# Reshaping a nanobody interface with ribosome-binding factor A

The target is ribosome-binding factor A from Candidatus Tremblaya phenacola: MSFEHIKNPLSYKRSISRLKYELLNILSNTEELRDNIITTQNLVLTKDRKRLIVSFSSLFGNINKVARMLSSYSKTICRILYARVNLKGFPRLTFIPVSKS

The binder starts as this nanobody: QVQLQESGGGLVQAGGSLRLSCVASGRTISSYEFVWFRQAPGKERKFVAAIDDSHILHAESVKGRFTISRDNAKNTVHLQMNSLKPEDTAVYYCHSQDEGLYSGYWGKGTQVTVSS

A model of the two together, with the target as the first chain:
């Protein structure tokens, strides 16, 4: 999977959907992460393709604490995710907490 | 540029233990970050454990049974596998990425077979 030359909106949408699925699997099935009950709301690749912005929510009331925990693991989560989908370009993961609507 | 070599696989009875090693060679790996995956016949590769400078992650399926560790002086990562089950039968792959290289590297894999 590569975002380096994505020009087709349908290919971009499928790639984002695959990443969202795989990231949720990592967050739900990793011993150190699963107890936070994290749901991804949205994934956005920045224009320069150097960052993948992950909007997330959690059932726990202190979402800023969850955001700090995810940020500390973000490099490791990124390694697992991108090895899983063979991602080229290697964007950084940035986790942003959002309120439930 | 980076070469990864897994070793330590083999045939073992259920309840037994194995210790896998992954040795990195070639260009210096600046991050020393390693991930173990496994692949059973007919299935996709699945995450097992990951290690970087500050953090360790394990798949829930290996919780309490597998331990990842590394020896930075030897560019080697280990996977200690205890209480092995037939469901752990797979080819185990080591994977490493370096931010400066923009791509990852896979080893050739080592077979682990757990019999009843």
């Amino acid at each position: 999977m590569s975002f380096e030359h994505i020009k087709n909106p349908l290919s971009y949408k499928r790639s984002i959907s695959r990443l969202k699925y795989e990231l949720l699997n990592i967050l739900s099935n990793t011993e150190e992460l699963r107890d936070n009950i994290i749901t991804t709301q949205n994934l956005v690749l920045t224009k320069d393709r150097k960052r993948l912005i992950v909007s997330f929510s959690s059932l726990f009331g202190n979402i800023n604490k969850v955001a700090r925990m995810l940020s500390s693991y973000s490099k490791t989560i990124c390694r697992i995710l991108y090895a899983r989908v063979n991602l080229k370009g290697f964007p950084r993961l940035t986790f942003i907490p959002v309120s439930k609507s | 540029q980076v070469q990864l070599q897994e070793s330590g696989g083999g045939l073992v009875q259920a309840g037994g233990s194995l210790r896998l090693s992954c040795v990195a060679s070639g260009r210096t790996i600046s991050s020393y970050e390693f991930v173990w995956f496994r692949q059973a016949p007919g299935k996709e590769r699945k995450f097992v454990a990951a290690i970087d400078d500050s953090h360790i992650l394990h798949a829930e399926s290996v919780k309490g049974r597998f331990t990842i560790s590394r020896d930075n002086a030897k560019n080697t990562v280990h996977l200690q596998m205890n209480s092995l089950k037939p469901e752990d039968t797979a080819v185990y792959y080591c994977h490493s990425q370096d931010e400066g290289l923009y791509s990852g590297y896979w080893g050739k894999g080592t077979q682990v077979t757990v019999s009843s």

The site is mostly helical. One stretch of the target, from N29 to R34, presents the acidic loop residues E31 and E32. Another, from S72 to R84, mixes basic K75 and R79 with Y73, I80, Y82 and A83, and F90 lies in a nearby loop. Numbering is sequential along each chain and follows no antibody scheme.

All structures and changes in binding described here are computed predictions, untested by experiment.

## The binder's loops along the basic helix

The first mutant changes E to S at position 33 in CDR1, where the glutamate forms salt bridges with the target's K75 and R79. It scores far above the starting design and becomes the best design so far. S33 hydrogen-bonds to R79, while the binder's V35 gains contact with R79 and its D52 with the target's T76. The smaller side chain may allow a closer fit that outweighs the lost salt bridges.

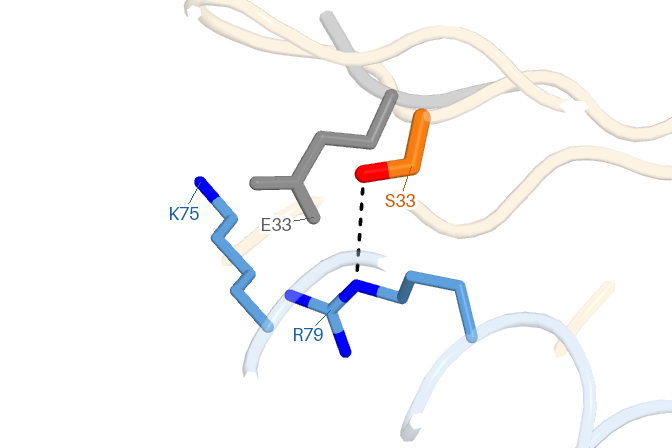
E to S at position 33, with the old side chain gray, the new one orange and the target's K75 and R79 blue. Here and below, any dashes link polar atoms that lie close in one sampled model; the text goes by what most predictions agree on, which may be fewer bonds.

With S33 carried forward, the next mutation is Q to S at position 97 in CDR3. The glutamine lies against the target's R79 and hydrogen-bonds to its side chain and backbone. The score is about level, so Q97 stays. Serine keeps a hydrogen bond to R79 and meets the target's Y82, apparently an even trade.

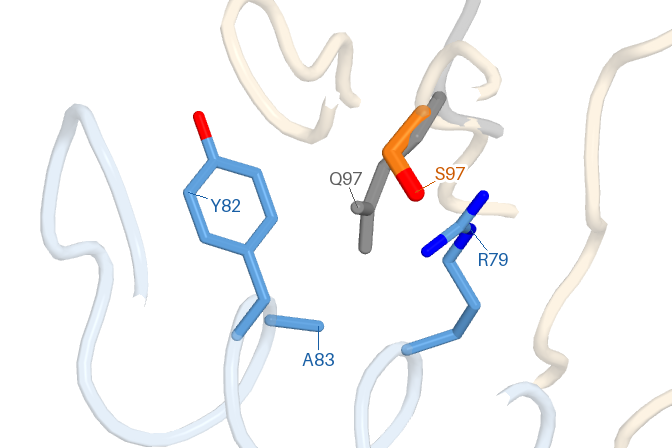
Q to S at position 97, beside the target's R79, Y82 and A83.

A double mutant pairs H to G at position 55 in CDR2 with Q to I at position 97. H55 touches the target's S72 and Y73, and Q97 bonds to its R79. The pair scores much like the best design so far and is dropped. Glycine gives up most of the histidine's contact, while isoleucine reaches the target's R79, Y82 and F90, so losses and gains may cancel.

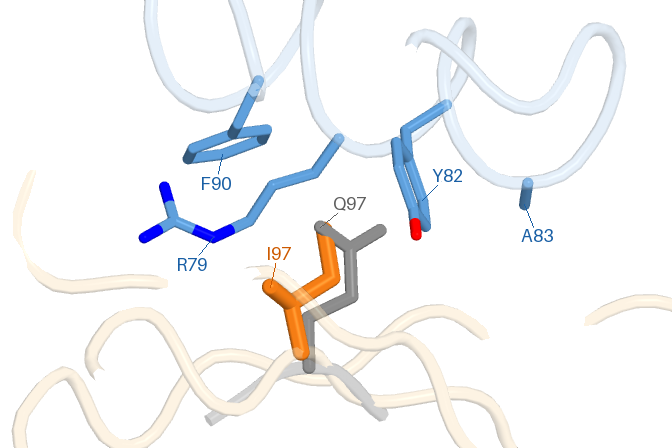
Q to I at position 97, with the target's R79, Y82, A83 and F90.

## CDR2 at the acidic loop and CDR3 at the helix

H to W at position 58 alters a CDR2 residue whose backbone bonds to the target's E31 and E32 and whose side chain also bonds to E32. This mutant is inferior by the score. The backbone bonds survive, but the side-chain bond is lost, a likely cost even though the binder's K63 gains a salt bridge with E31.

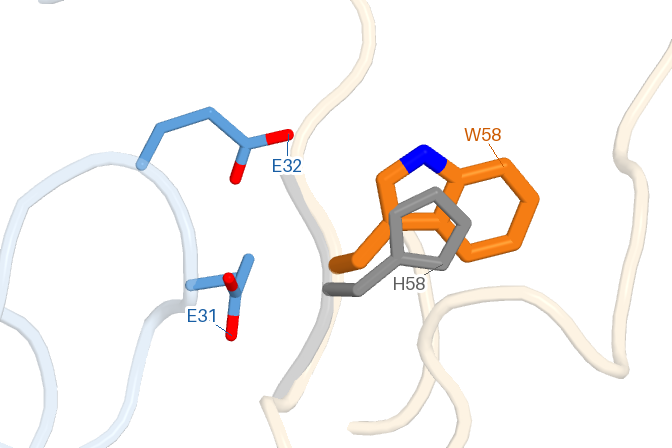
H to W at position 58, next to the target's E31 and E32.

Next door comes L to F at position 57, where leucine nestles among the target's T30, E32, L33, Y73 and T76. The mutant scores far below the best design so far. It cannot be placed reliably on the target, perhaps because the rigid ring is too large for this pocket.

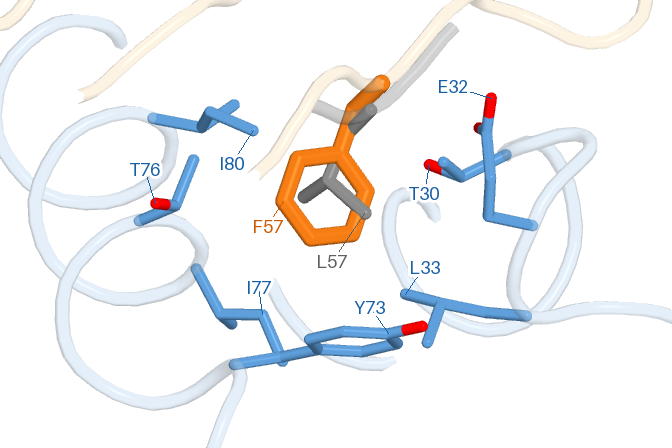
L to F at position 57, among target residues including L33, Y73 and T76.

Another mutant combines L to V at position 57, in the same pocket, with S to G at position 103, a CDR3 residue without lasting target contact. It scores below the best design so far. Valine no longer reaches the target's L33, and glycine only grazes its F90. An underfilled pocket is plausible, but neither mutation is tested alone.

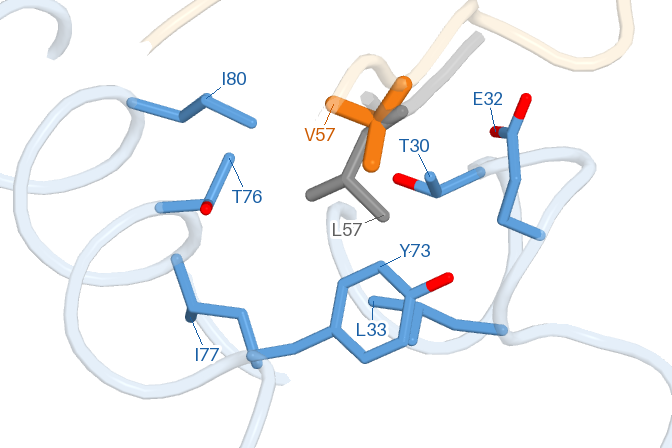
L to V at position 57, with target residues including T30, L33 and Y73.

Q to T at position 97 again replaces the glutamine bonded to the target's R79. The score hardly moves, and the mutation is not kept. Like serine, threonine hydrogen-bonds to R79 and touches the target's Y82, which may offset the lost bond to the backbone.

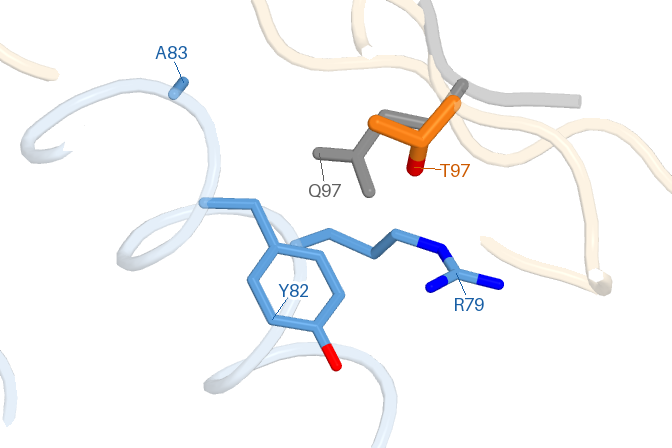
Q to T at position 97, near the target's R79, Y82 and A83.

A to L at position 59 enlarges a CDR2 residue that only brushes the target's N29, T30 and E31. The result is roughly a tie, and A59 stays. Leucine also makes only glancing contact, suggesting that its extra bulk finds little to rest on.

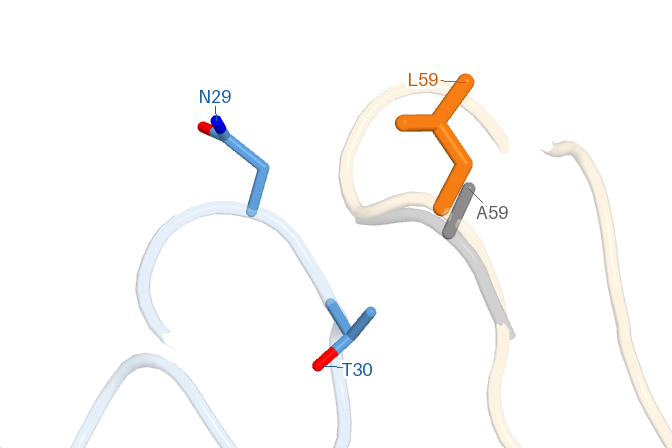
A to L at position 59, beside the target's N29 and T30.

In CDR3, H to I at position 95 replaces a ring resting against the target's A83. By the score, this mutant is far inferior. Isoleucine still touches A83, and although the binder's D52 loses its packing against the target's T76, the contacts do not explain so large a drop.

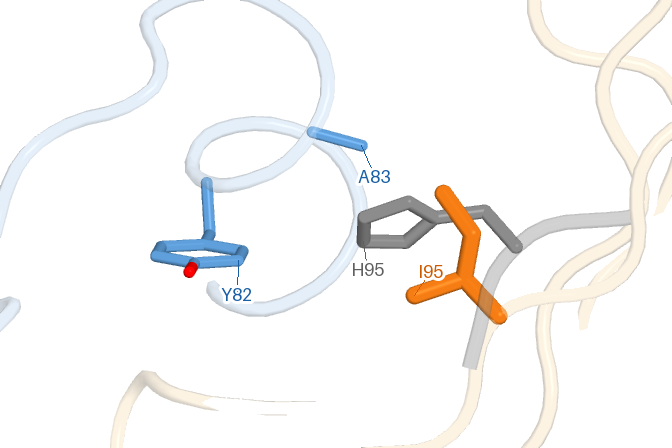
H to I at position 95, with the target's Y82 and A83.

Q to I at position 97 now appears alone, removing the glutamine's hydrogen bonds to the target's R79. It scores on a par with the best design so far and is set aside. Isoleucine lies against the target's R79 and Y82, so nonpolar contact seems able to substitute for those bonds.

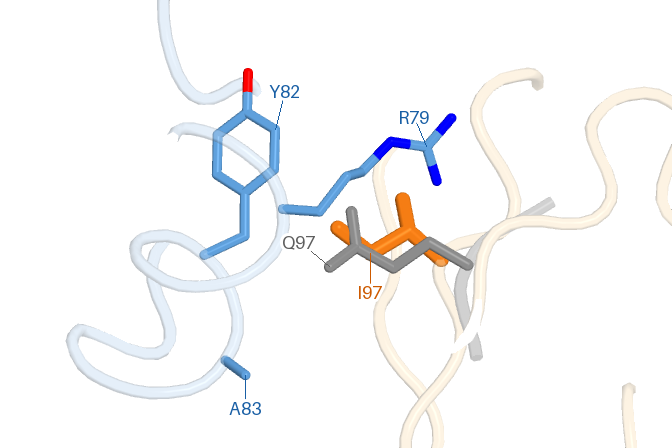
Q to I at position 97, facing the target's R79, Y82 and A83.

The next mutant joins D to T at position 52 in CDR2 with Q to F at position 97. The old residues hydrogen-bond to the target's T76 and R79, respectively. It scores above the best design so far, and both mutations are carried forward. T52 keeps the T76 bond and adds contact with the target's K75, while F97 lies against R79 and Y82. The binder's Y102 gains a bond to the backbone of the target's F90, though S33 loses its bond to R79. Broader packing may explain the gain, but neither mutation can be credited alone.

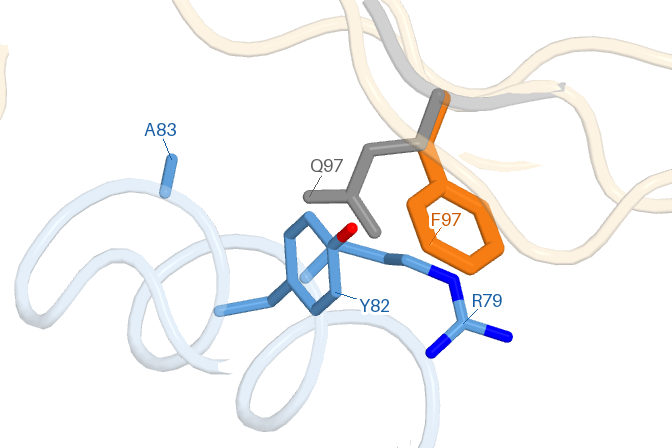
Q to F at position 97, alongside the target's R79, Y82 and A83.

Within CDR3, E to N at position 99 comes with G to A at position 104. E99 touches the target's K75 and forms a salt bridge with its R79, while the G104 backbone bonds to its Y82. Together they score far below the best design so far. Neither new residue holds a stable contact, and the binder's S33 and V35 lose their packing against the helix. Either the lost charge or the added methyl group could be responsible.

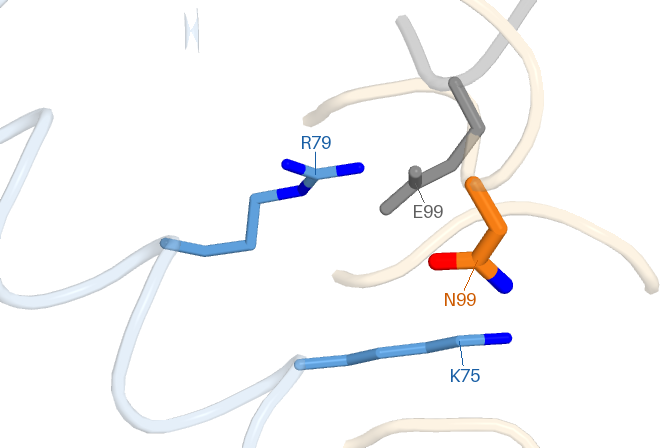
E to N at position 99, with the target's K75 and R79.

## The pocket beside the target's L33 and its surroundings

L to I at position 57 is paired with Y to P at position 102. L57 sits among the target's E32, L33, Y73 and T76, and Y102 bonds to the backbone of its F90. This mutant is far inferior by the score, and its placement is uncertain. Isoleucine's different branching may fit poorly, or proline may distort CDR3, but their effects cannot be separated.

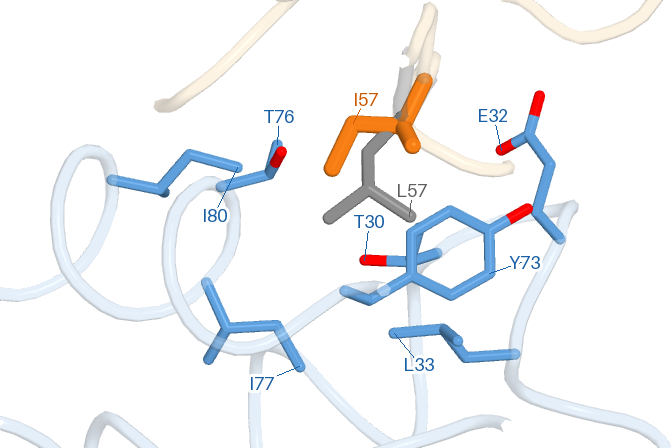
L to I at position 57, amid target residues including E32, L33 and Y73.

H to R at position 58 replaces the histidine bonded to the target's E32. The mutant is superior by the score and becomes the best design so far. Arginine preserves the backbone bonds and adds a salt bridge with the target's E31, while neighbouring L57 gains contact with the target's T30, I77 and I80. A long, positive side chain appears to suit this acidic loop.

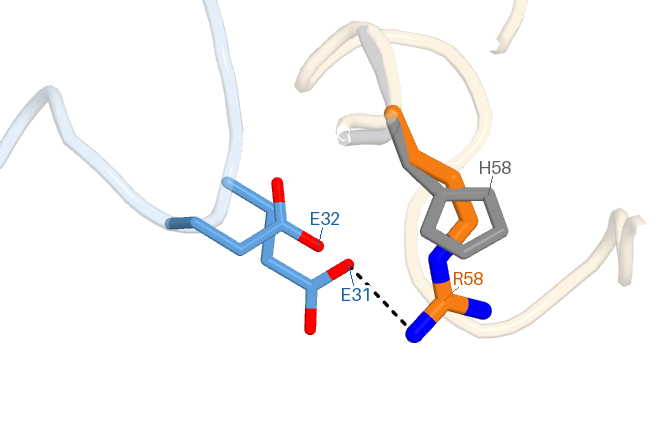
H to R at position 58, beside the target's E31 and E32.

L to Y at position 57 changes a leucine now surrounded by the target's T30, E32, L33, Y73, T76, I77 and I80. It scores far below the best design so far, and no dependable binding arrangement emerges. As with phenylalanine, the ring probably crowds the pocket.

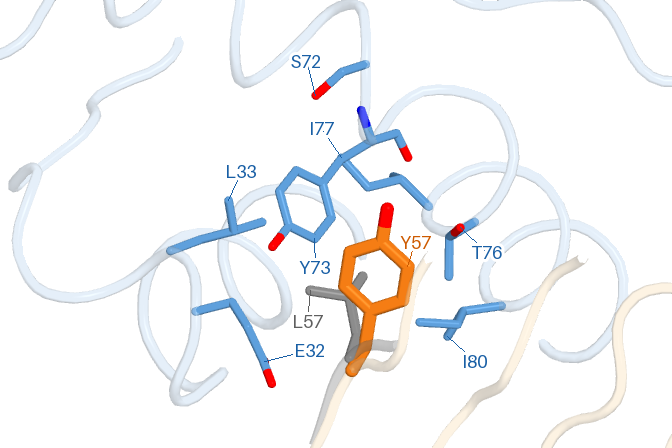
L to Y at position 57, overlaid on the earlier design's pose, with target residues including L33, Y73 and I80.

Over in CDR3, F to R at position 97 replaces the ring lying against the target's R79 and Y82. The score puts this mutant far below the best design so far. Arginine keeps Y82 and reaches the target's F90 and L87 backbone, but leaves R79, and the binder's H95 and G104 lose their contacts with Y82. Repulsion from R79 is a reasonable inference, since the uncharged residues tried here are all tolerated.

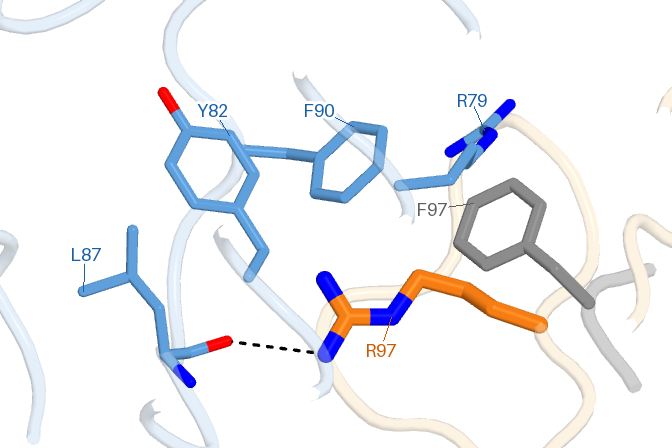
F to R at position 97, with the target's R79, Y82, L87 and F90.

R to Y at position 58 exchanges the arginine paired with the target's E31 for a neutral ring. The mutant scores below the best design so far. Its backbone still bonds to E31, but the salt bridge and the bond to E32 disappear, and L57 loses touch with the target's L33 and I77. Like tryptophan, tyrosine seems a poor partner for these glutamates.

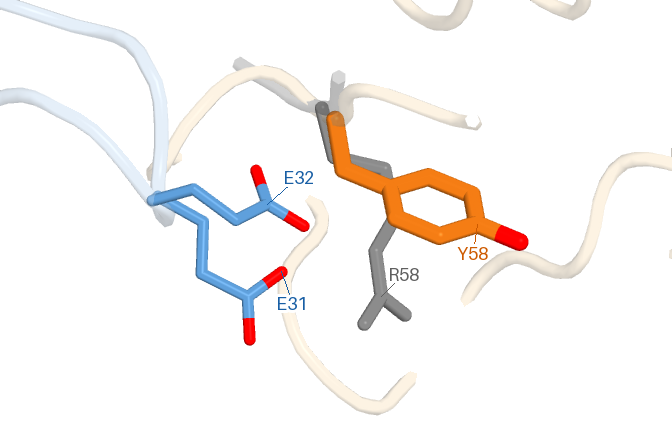
R to Y at position 58, near the target's E31 and E32.

L to R at position 57 replaces the leucine lodged between the target's L33 and the helix carrying Y73 and I80. This mutant is far inferior by the score, and its position on the target is unresolved. Burying a long, charged side chain in a largely nonpolar pocket is probably costly.

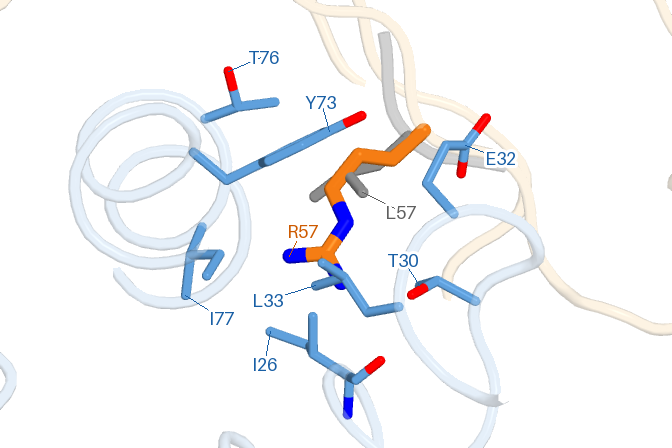
L to R at position 57, overlaid on the earlier design's pose, with target residues including I26, L33 and Y73.

S to D at position 54 changes a CDR2 residue that skims the target's S72 and K75. The score is essentially unchanged, so S54 stays. Aspartate makes no persistent contact, suggesting that a nearby lysine is not enough to secure a salt bridge.

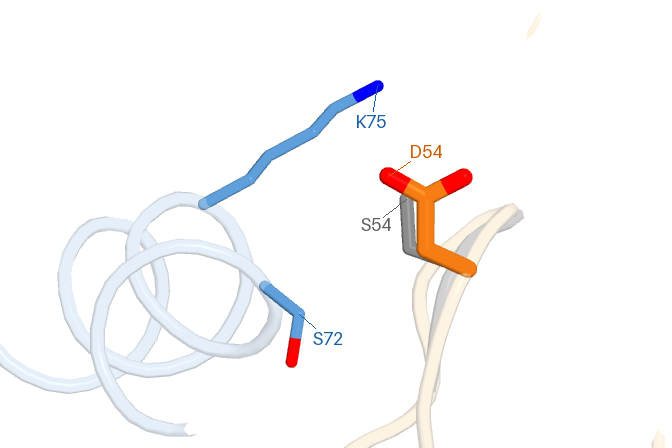
S to D at position 54, beside the target's S72 and K75.

## The interface as a whole

The best design overall carries S33, T52, R58 and F97, scores far above the start and has a confidently predicted interface: QVQLQESGGGLVQAGGSLRLSCVASGRTISSYSFVWFRQAPGKERKFVAAITDSHILRAESVKGRFTISRDNAKNTVHLQMNSLKPEDTAVYYCHSFDEGLYSGYWGKGTQVTVSS

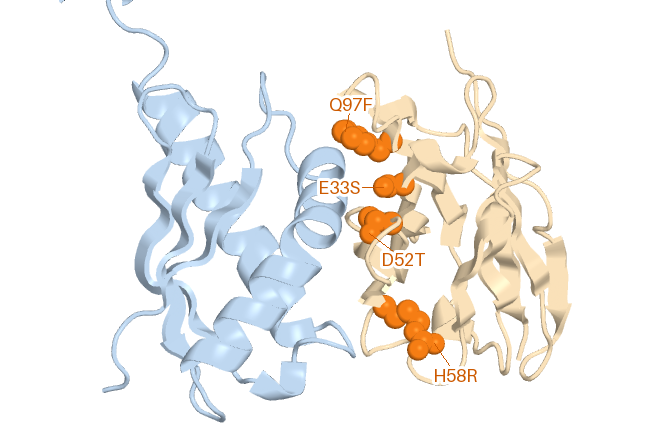
The final complex, with the target pale blue, the binder pale orange and the side chains that differ from the start as orange spheres.

At the target's acidic loop, the predictions favor leucine at binder position 57, filling the adjoining pocket, and arginine at 58, pairing with E31. Along the helix they favor a small serine at 33, and threonine at 52 together with phenylalanine at 97, although 97 accepts several uncharged side chains. They also favor keeping the binder's H95 and, on the evidence of paired mutations only, its acidic E99, Y102 and G104. The framework supplies further, untested contacts: F37 and F47 lie against the helix, and E44 and E60 form salt bridges with the target's R84 and R34.

The predictions argue against aromatic rings or arginine at 57, tryptophan or tyrosine at 58, isoleucine at 95 and a positive charge at 97. The mutations at the peripheral positions 54 and 59 make little difference. Opposite charges seem to help only where the side chain also fits, as the contrast between positions 33 and 58 suggests.